# Antibody mutations at a helical patch of ribosomal protein S16

Target, ribosomal protein S16 from Vermamoeba vermiformis: MPAKKIIIRFERIGRYKAPLYNVVVVKGNKKHHTKFYSKIGLYVPLYTNRFFFMNLKELSFWLSRGAQIRGRLSKLIINLLSFN

Starting antibody Fv, heavy and light variable domains: VH: DVQLQESGPSLVKPSQTLSLTCSVTGDSITNRSWSWIRKFPGNRLEYMGYVSKKGNTYYNPSLKSRISITRDTSKNQYYLDLNSVTTEDTATYYCANKDLEYWGQGTLVTVSA VL: DIVLTQSPATLSVTPGNSVSLSCRASQSVGTKLHWYQQKSHESPRLLIKYYLLRESGIPSRFSGSGSGTDFTLSINSVETEDFGMYFCQQSRTSPYTFGGGTKLEIK

Co-folded model of the target and the binder:
């Protein structure tokens, strides 16, 4: 099966001083990001209310389709899994 | 680029101490925890133990007081000593970091009279 | 000790086909299940950490799934370089333990 480039990355959805991120699955090229395949998690980086959610079933599915995890999201996922 | 290399004797007599050295390049050994693993004939792997960044050790209870893992930070090396060996200690010995991301090439140690 | 039971012991496959390798734990290991490949005359290589994360440099045809006690390593479109031994390993409970291995061989 030919591989599409599938990327799992953050999408900033918070406002100034209220950072909030979706974890989204997108087609690999960064240009014209009007659509994504799926939203699979949520990250609130604020020290006082830090929260990180990942739908692990969705993550497993997209990784099985060859998805690549971008950047600092990888570290957060490793930390999530290592505490379990 | 972290690399590990085992060295030591390939033949040890029963009741003696098996002593191996792991030489680490590409990182300081004080930055990670380091382990020893062995593979018996028949493809059975055993996690023997590790030494932490702080120098604390963990040993597999199956090896009890026979095992010692130490390090020399000035040589960037760490060591395995396994006392009172028997023929059942014949195996390929690997050094690796604690989380088994980097492995040495392995060295076969035979315990035989 | 946590016993990891891998099945099948040997799996014969024609290159290009897909396979699944099973690892079952005697008690829950949570997410702390890892997969290694060992080819003849080589050291083990980490493939999948924390049951689902590919290690850097591992081809995307390898993937992991499962949770708790039942774990699967999947290889889509097996290539000739994939033949060898595959081991699971748990790091939830001391002592850390390995499965007995699955040999993947050419059919």
């Amino acid at each position: 099966m030919p591989a599409k480039k599938i990327i799992i990355r953050f999408e900033r959805i918070g406002r100034y001083k209220a950072p909030l991120y979706n974890v989204v699955v997108v087609k690999g090229n960064k240009k014209h990001h009007t659509k994504f395949y799926s939203k699979i998690g949520l990250y609130v980086p604020l020290y006082t209310n830090r929260f990180f959610f990942m739908n692990l079933k969705e993550l497993s599915f997209w990784l099985s389709r060859g998805a690549q995890i971008r950047g600092r999201l990888s570290k957060l996922i490793i930390n999530l899994l290592s505490f379990n | 680029d972290v690399q590990l290399q085992e060295s030591g004797p390939s033949l040890v007599k029963p009741s003696q101490t098996l002593s191996l050295t792991c030489s680490v390049t590409g990182d300081s050994i004080t930055n990670r925890s380091w382990s020893w693993i062995r593979k018996f004939p028949g493809n059975r792997l055993e996690y023997m133990g590790y030494v932490s960044k702080k120098g604390n050790t963990y040993y597999n209870p199956s090896l009890k007081s026979r095992i010692s893992i130490t390090r020399d930070t000035s040589k960037n090396q760490y060591y395995l000593d396994l006392n009172s060996v028997t023929t059942e200690d014949t195996a390929t010995y690997y050094c690796a970091n604690k989380d088994l991301e980097y492995w040495g090439q392995g060295t076969l140690v035979t315990v035989s009279a | 000790d946590i016993v990891l039971t891998q099945s099948p012991a040997t799996l014969s496959v024609t290159p290009g086909n897909s396979v699944s390798l099973s690892c079952r734990a005697s008690q829950s290991v949570g997410t702390k299940l890892h997969w290694y490949q060992q080819k003849s005359h080589e050291s083990p290589r980490l493939l999948i950490k924390y049951y689902l994360l590919r290690e850097s440099g591992i081809p995307s045809r390898f993937s992991g799934s499962g949770s708790g006690t039942d774990f699967t390593l999947s290889i889509n479109s097996v290539e000739t370089e994939d033949f060898g031994m595959y081991f699971c390993q748990q790091s939830r409970t001391s002592p850390y333990t390995f499965g007995g291995g699955t040999k993947l061989e050419i059919k």

The site is largely helical and hydrophobic. Target L56, L59, S60, L63 and S64 lie on one helical stretch, and S74, I77, I78, L81 and S82 on another. Strand residue I69 and loop residues G66, A67 and N84 complete it. Numbering runs sequentially along each chain, not by an antibody scheme. All structures and binding changes here are computed predictions, not laboratory measurements.

The starting antibody binds through its light chain in the model. In CDR-L1, light T31 and K32 hydrogen-bond to the backbone of target L81 and S82, respectively. In CDR-L2, light Y50, L52 and L53 cover the hydrophobic surface, while light R54 hydrogen-bonds to the backbone of target L63 and A67. From the framework, light K49, S60 and S63 touch target I78, G66 and S64, respectively.

## Round 1: light Y50W

Light Y50W is computed to be neutral, so the starting antibody remains the working design. The CDR-L2 tyrosine rests against target L81 and S82. Tryptophan keeps these contacts and extends to target I78. There appears to be room for a larger aromatic ring, though the added contact brings no clear benefit.

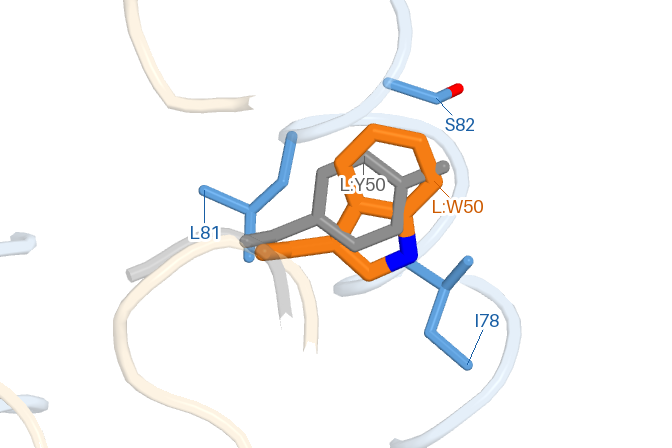
Light Y50W beside target I78, L81 and S82, with the old side chain in gray, the new one in orange and target residues in blue. Throughout, dashed lines are the polar contacts of just the one model drawn; a bond that most other predictions lack is treated as absent in the text.

## Round 2: light L53Y

Light L53Y is computed to be favorable and enters the working design. The leucine, also in CDR-L2, lies against target I77, I78 and L81. Tyrosine retains that cluster, reaches target I69 and hydrogen-bonds to target S74. The gain could come from fuller coverage of the hydrophobic surface, from the new hydrogen bond, or from both.

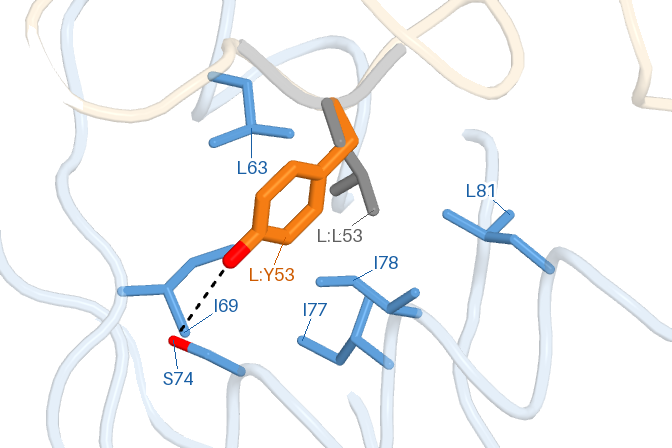
Light L53Y among target I69, S74, I77, I78 and L81.

## Round 3: light Y50D

The computed effect of light Y50D is strongly unfavorable, and the tyrosine stays. Its ring covers target L81 and S82, whereas the aspartate variant yields no reliable binding pose. A short, charged side chain probably cannot replace that coverage, and it would be costly to strip of water beside a leucine.

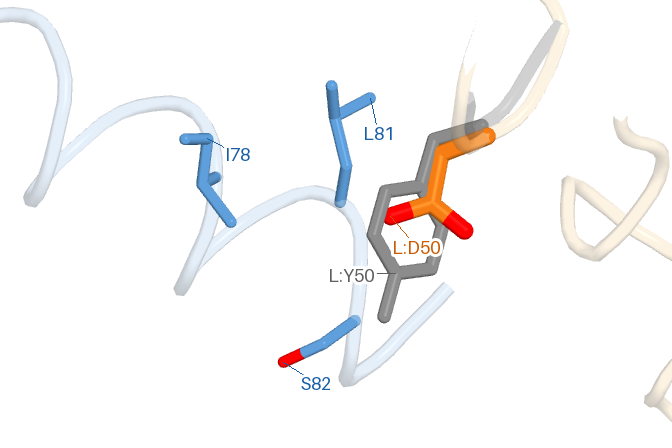
Light Y50D laid onto the working design's pose, near target I78, L81 and S82.

## Round 4: light T31I

Light T31I is computed to be very unfavorable and is dropped. This CDR-L1 threonine touches target L81 and N84 and hydrogen-bonds to the L81 backbone. With isoleucine, the complex cannot be modelled with confidence. Both side chains branch at the beta carbon, so the likely problem is the missing hydroxyl or the extra bulk close to the target backbone.

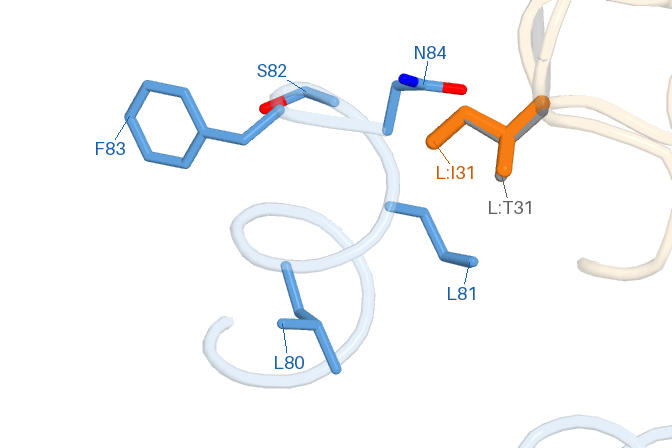
Light T31I superimposed on the working design's pose, near target L81, S82 and N84.

## Round 5: light T93Q

For light T93Q the computed outcome is essentially unchanged, and the mutation is not kept. Position 93 is in CDR-L3, where neither threonine nor glutamine makes a lasting contact with the target. The longer polar side chain apparently has nothing to engage.

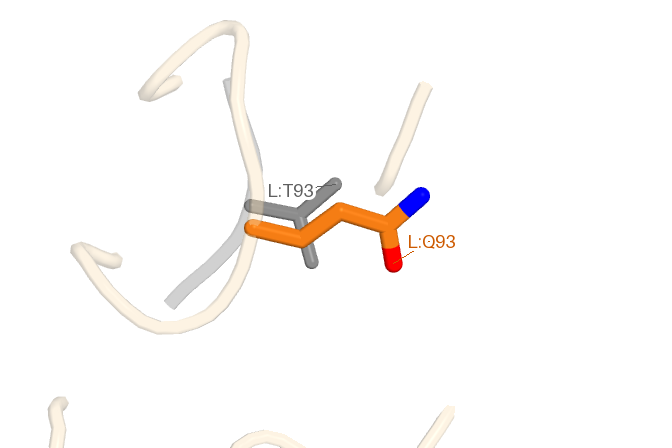
Light T93Q, with no target residue close enough to be drawn.

## Round 6: light L52M

Light L52M is computed to be strongly unfavorable, so leucine remains. In the working design this CDR-L2 leucine nestles against target L59, S60, L63 and L81. Methionine touches the same residues, but the pose shifts. Light T31 loses its packing against target L81, and light Y53 loses its hydrogen bond to target S74. The longer, unbranched chain may seat the antibody differently, despite being similarly hydrophobic.

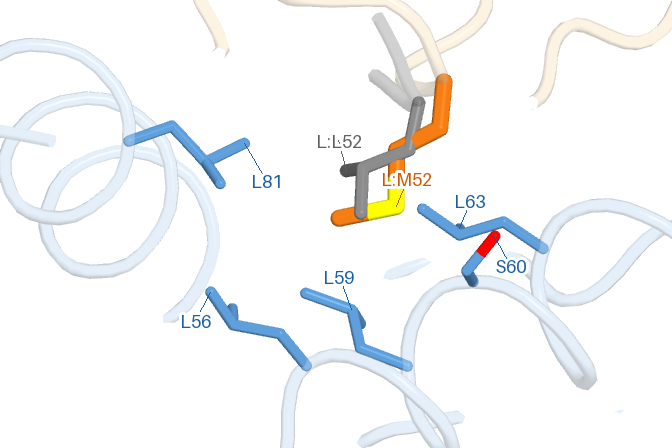
Light L52M among target L56, L59, S60, L63 and L81.

## Round 7: light L52I

Light L52I comes out neutral in the computation and is not adopted. Isoleucine preserves the leucine's contacts with target L59, S60, L63 and L81, suggesting that either compact, branched side chain fits. Light T31 again stops packing against target L81, so that loss alone is unlikely to explain the methionine result.

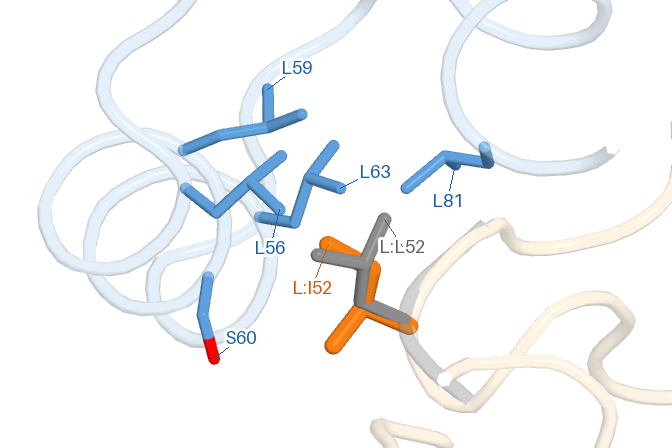
Light L52I among target L56, L59, S60, L63 and L81.

## Round 8: light G30R

Light G30R is computed to be favorable, and the working design now carries it alongside light L53Y. The CDR-L1 glycine only grazes target N84, the last residue of the chain. Arginine lies against it, plausibly extending the interface at an edge where a long, charged side chain can stay partly in water. The modelled contact is packing, with no salt bridge identified.

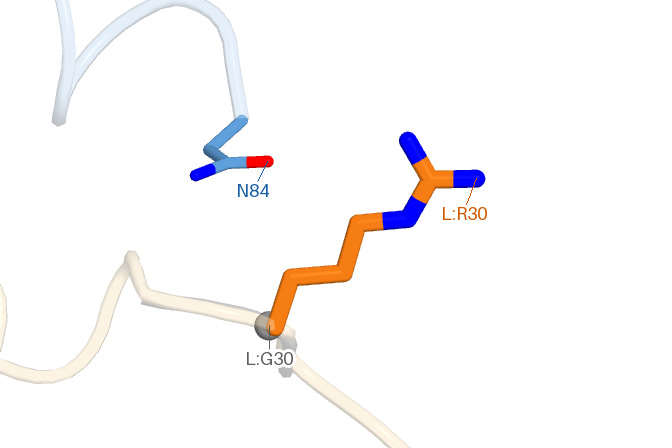
Light G30R next to target N84.

## Round 9: light Y53M

The computation finds light Y53M favorable, and methionine replaces tyrosine in the working design. It keeps the contacts with target I69, I77, I78 and L81 but gives up the hydrogen bond to target S74, which is evidently dispensable.

Nearby, light K32 gains packing against target S82, light Y50 against target I78 and light S60 against target G66, while light L52 loses touch with target L81. A flexible hydrophobic chain may reach I69 as the ring does while letting the surrounding interface settle better.

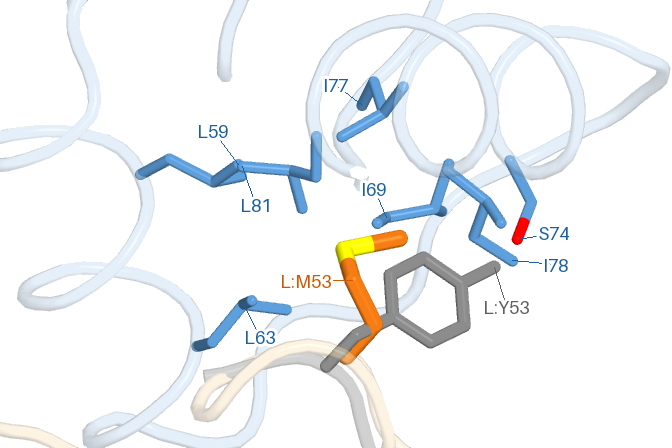
Light Y53M among target I69, S74, I77, I78 and L81.

## Round 10: light Y50R

Light Y50R is computed to be highly unfavorable and is set aside. The tyrosine now spans target I78, L81 and S82. Arginine keeps L81 and hydrogen-bonds to S82 but no longer packs against I78 or S82, and light K32 loses its hydrogen bond to the S82 backbone. As with aspartate, a charged group seems a poor substitute for an aromatic face, even when it finds a polar partner.

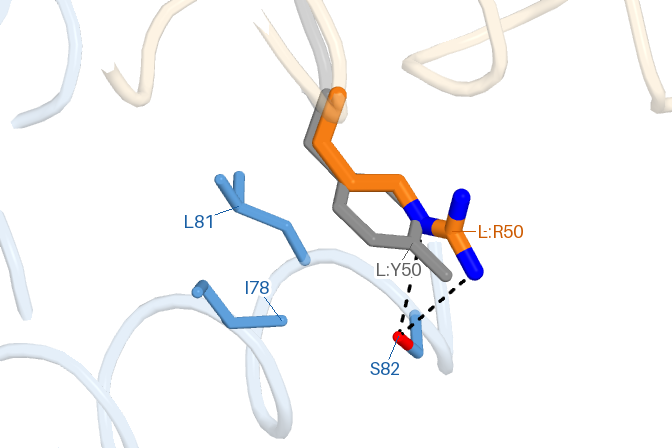
Light Y50R beside target I78, L81 and S82.

## Round 11: light T93N

Light T93N makes no appreciable computed difference, leaving the working design as it is. Like threonine and glutamine, asparagine forms no persistent target contact. This CDR-L3 position seems to lie outside the interface.

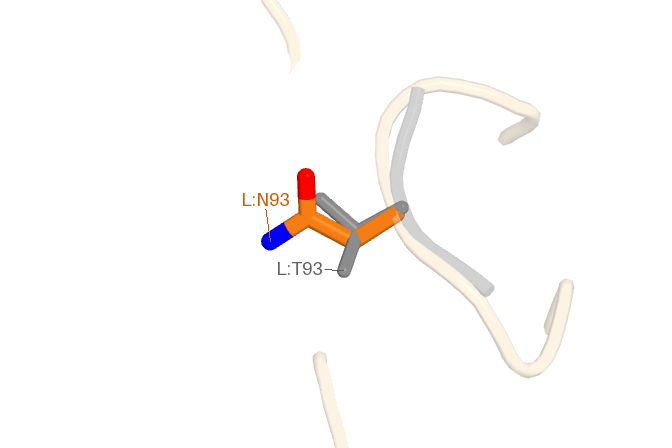
Light T93N, with no target residue near enough to appear.

## Round 12: light L52I

Light L52I, now combined with light R30 and M53, is again computed to be neutral, and leucine is retained. Both side chains contact target L59, S60 and L63, and neither reaches target L81. The tolerance for isoleucine therefore holds with either tyrosine or methionine next door.

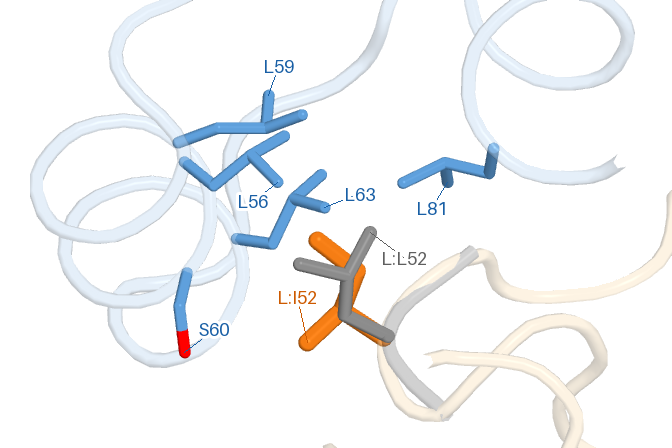
Light L52I with target L56, L59, S60, L63 and L81 around it.

## Round 13: light Y50F

With light Y50F the computed result stays about level, so tyrosine is kept. Phenylalanine covers the same target I78, L81 and S82. Because the mutation removes only the hydroxyl, it points to the ring as the useful part of the tyrosine, in agreement with the tolerance for tryptophan.

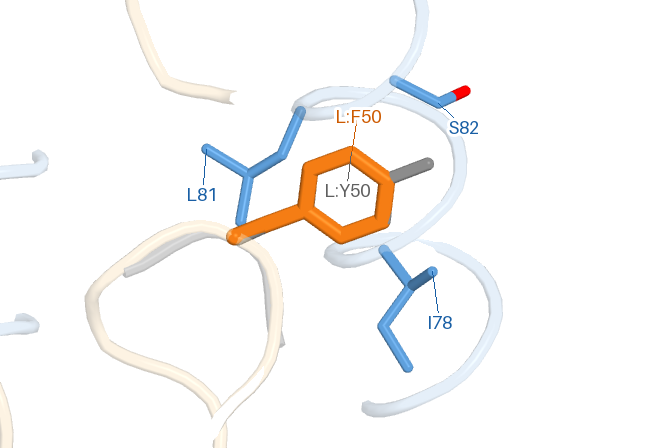
Light Y50F beside target I78, L81 and S82.

## Round 14: light Y50N

Light Y50N is computed to be unfavorable by a wide margin and is not carried forward. Of the tyrosine's contacts with target I78, L81 and S82, asparagine keeps only L81. Light L52 regains contact with target L81, without making up the loss. Since asparagine is uncharged, the common thread with aspartate and arginine is probably the exchange of a broad aromatic surface for a polar group.

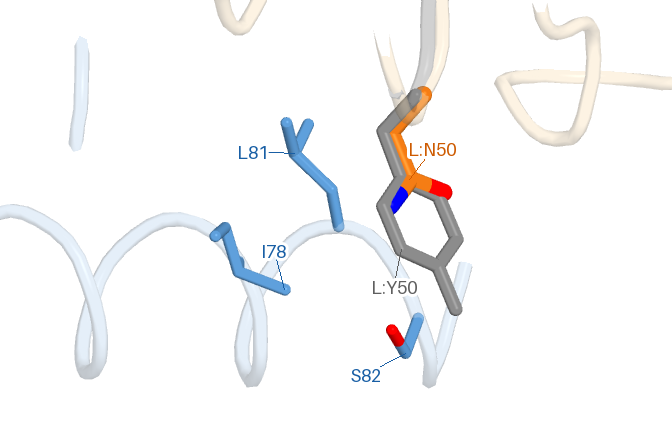
Light Y50N near target I78, L81 and S82.

## Round 15: light L52F

The computed outcome of light L52F is strongly unfavorable, and the working design keeps its leucine. Phenylalanine holds target L59, S60 and L63 and adds L81, but contacts fall away elsewhere. Light R54 loses its hydrogen bond to the target A67 backbone, light K32 its packing against target S82, and light S60 its contact with target G66. The rigid ring may be too bulky to let its neighbors sit closely.

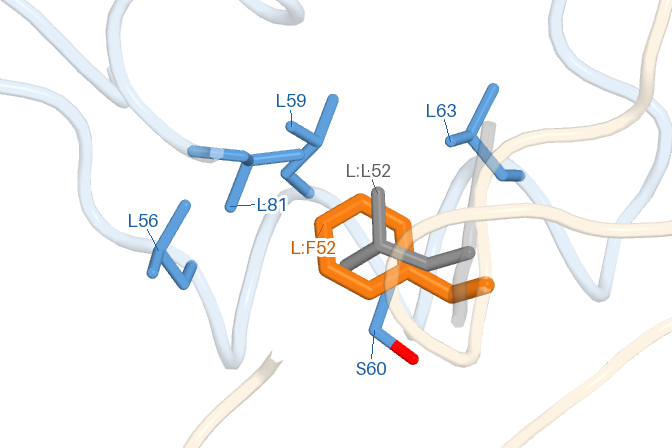
Light L52F among target L56, L59, S60, L63 and L81.

## Round 16: light K32F

Light K32F is computed to be roughly neutral, and lysine stays. The CDR-L1 lysine lies against target S82 and hydrogen-bonds to its backbone. Phenylalanine keeps the packing without the bond. Either that bond contributes little or the ring compensates for it, in contrast to the sensitivity seen at neighboring light T31.

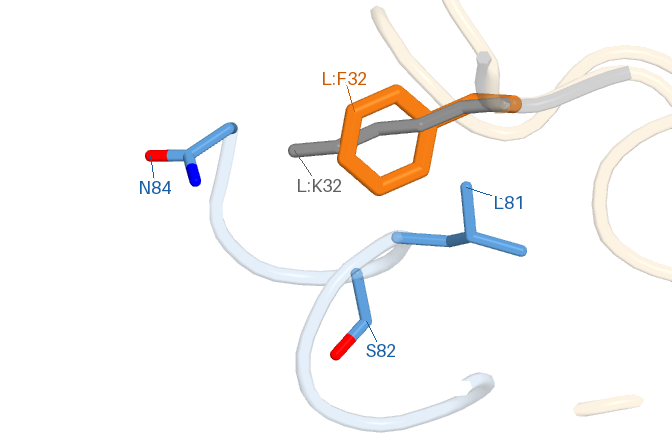
Light K32F near target L81, S82 and N84.

## Round 17: light L52Y

Light L52Y is computed to be very unfavorable and is discarded. Leucine fits against target L59, S60 and L63, but the tyrosine variant has no dependable pose from which to read contacts. Given the phenylalanine result, ring bulk is a likely cause, perhaps compounded by a hydroxyl among hydrophobic side chains.

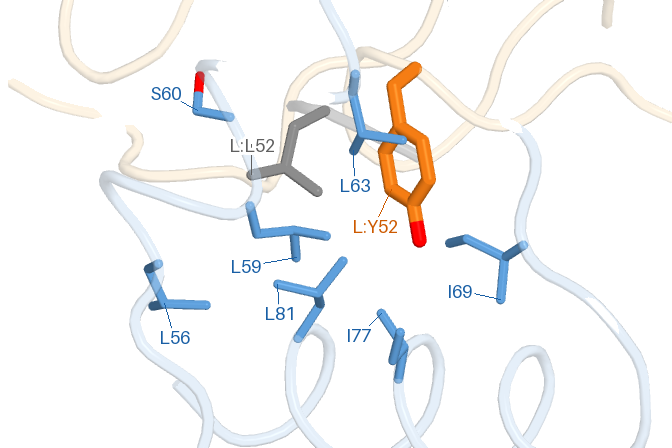
Light L52Y with target L59, S60, L63, I69, I77 and L81.

## The final design

The best design carries light G30R and light L53M, the latter reached by way of tyrosine, and leaves the heavy chain unchanged. Its predicted binding is far more favorable than that of the starting antibody, and its interface is modelled with confidence.

Final sequences: VH: DVQLQESGPSLVKPSQTLSLTCSVTGDSITNRSWSWIRKFPGNRLEYMGYVSKKGNTYYNPSLKSRISITRDTSKNQYYLDLNSVTTEDTATYYCANKDLEYWGQGTLVTVSA VL: DIVLTQSPATLSVTPGNSVSLSCRASQSVRTKLHWYQQKSHESPRLLIKYYLMRESGIPSRFSGSGSGTDFTLSINSVETEDFGMYFCQQSRTSPYTFGGGTKLEIK

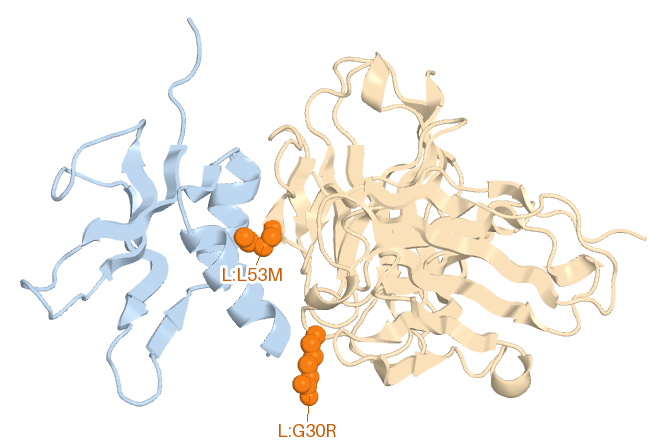
The whole final complex, with the target in pale blue, the antibody in pale orange and the side chains that differ from the start as orange spheres.

## What this target wants

The predictions favor a hydrophobic center supplied by CDR-L2, with a different shape at each position. Light 50 needs an aromatic ring over target I78, L81 and S82, with tyrosine, phenylalanine and tryptophan performing alike. Light 52 needs compact, branched leucine or isoleucine against target L59, S60 and L63. Light 53 benefits from reaching target I69 as well as I77, I78 and L81, and methionine is the best of the residues tried.

Around that center, the predictions favor arginine over glycine at light 30, against target N84, and threonine at light 31, bonded to the target L81 backbone. Light R54 also holds the target backbone, at L63 and A67, although it and the framework contacts remain untested by mutation. Light 32 accepts lysine or phenylalanine, and the polar swaps at light 93 make no clear difference.

The computed results argue against aspartate, asparagine or arginine at light 50, methionine or aromatic rings at light 52, and isoleucine at light 31. On this surface, an added contact or hydrogen bond is no guarantee of better predicted binding, especially when it comes at the expense of neighboring interactions.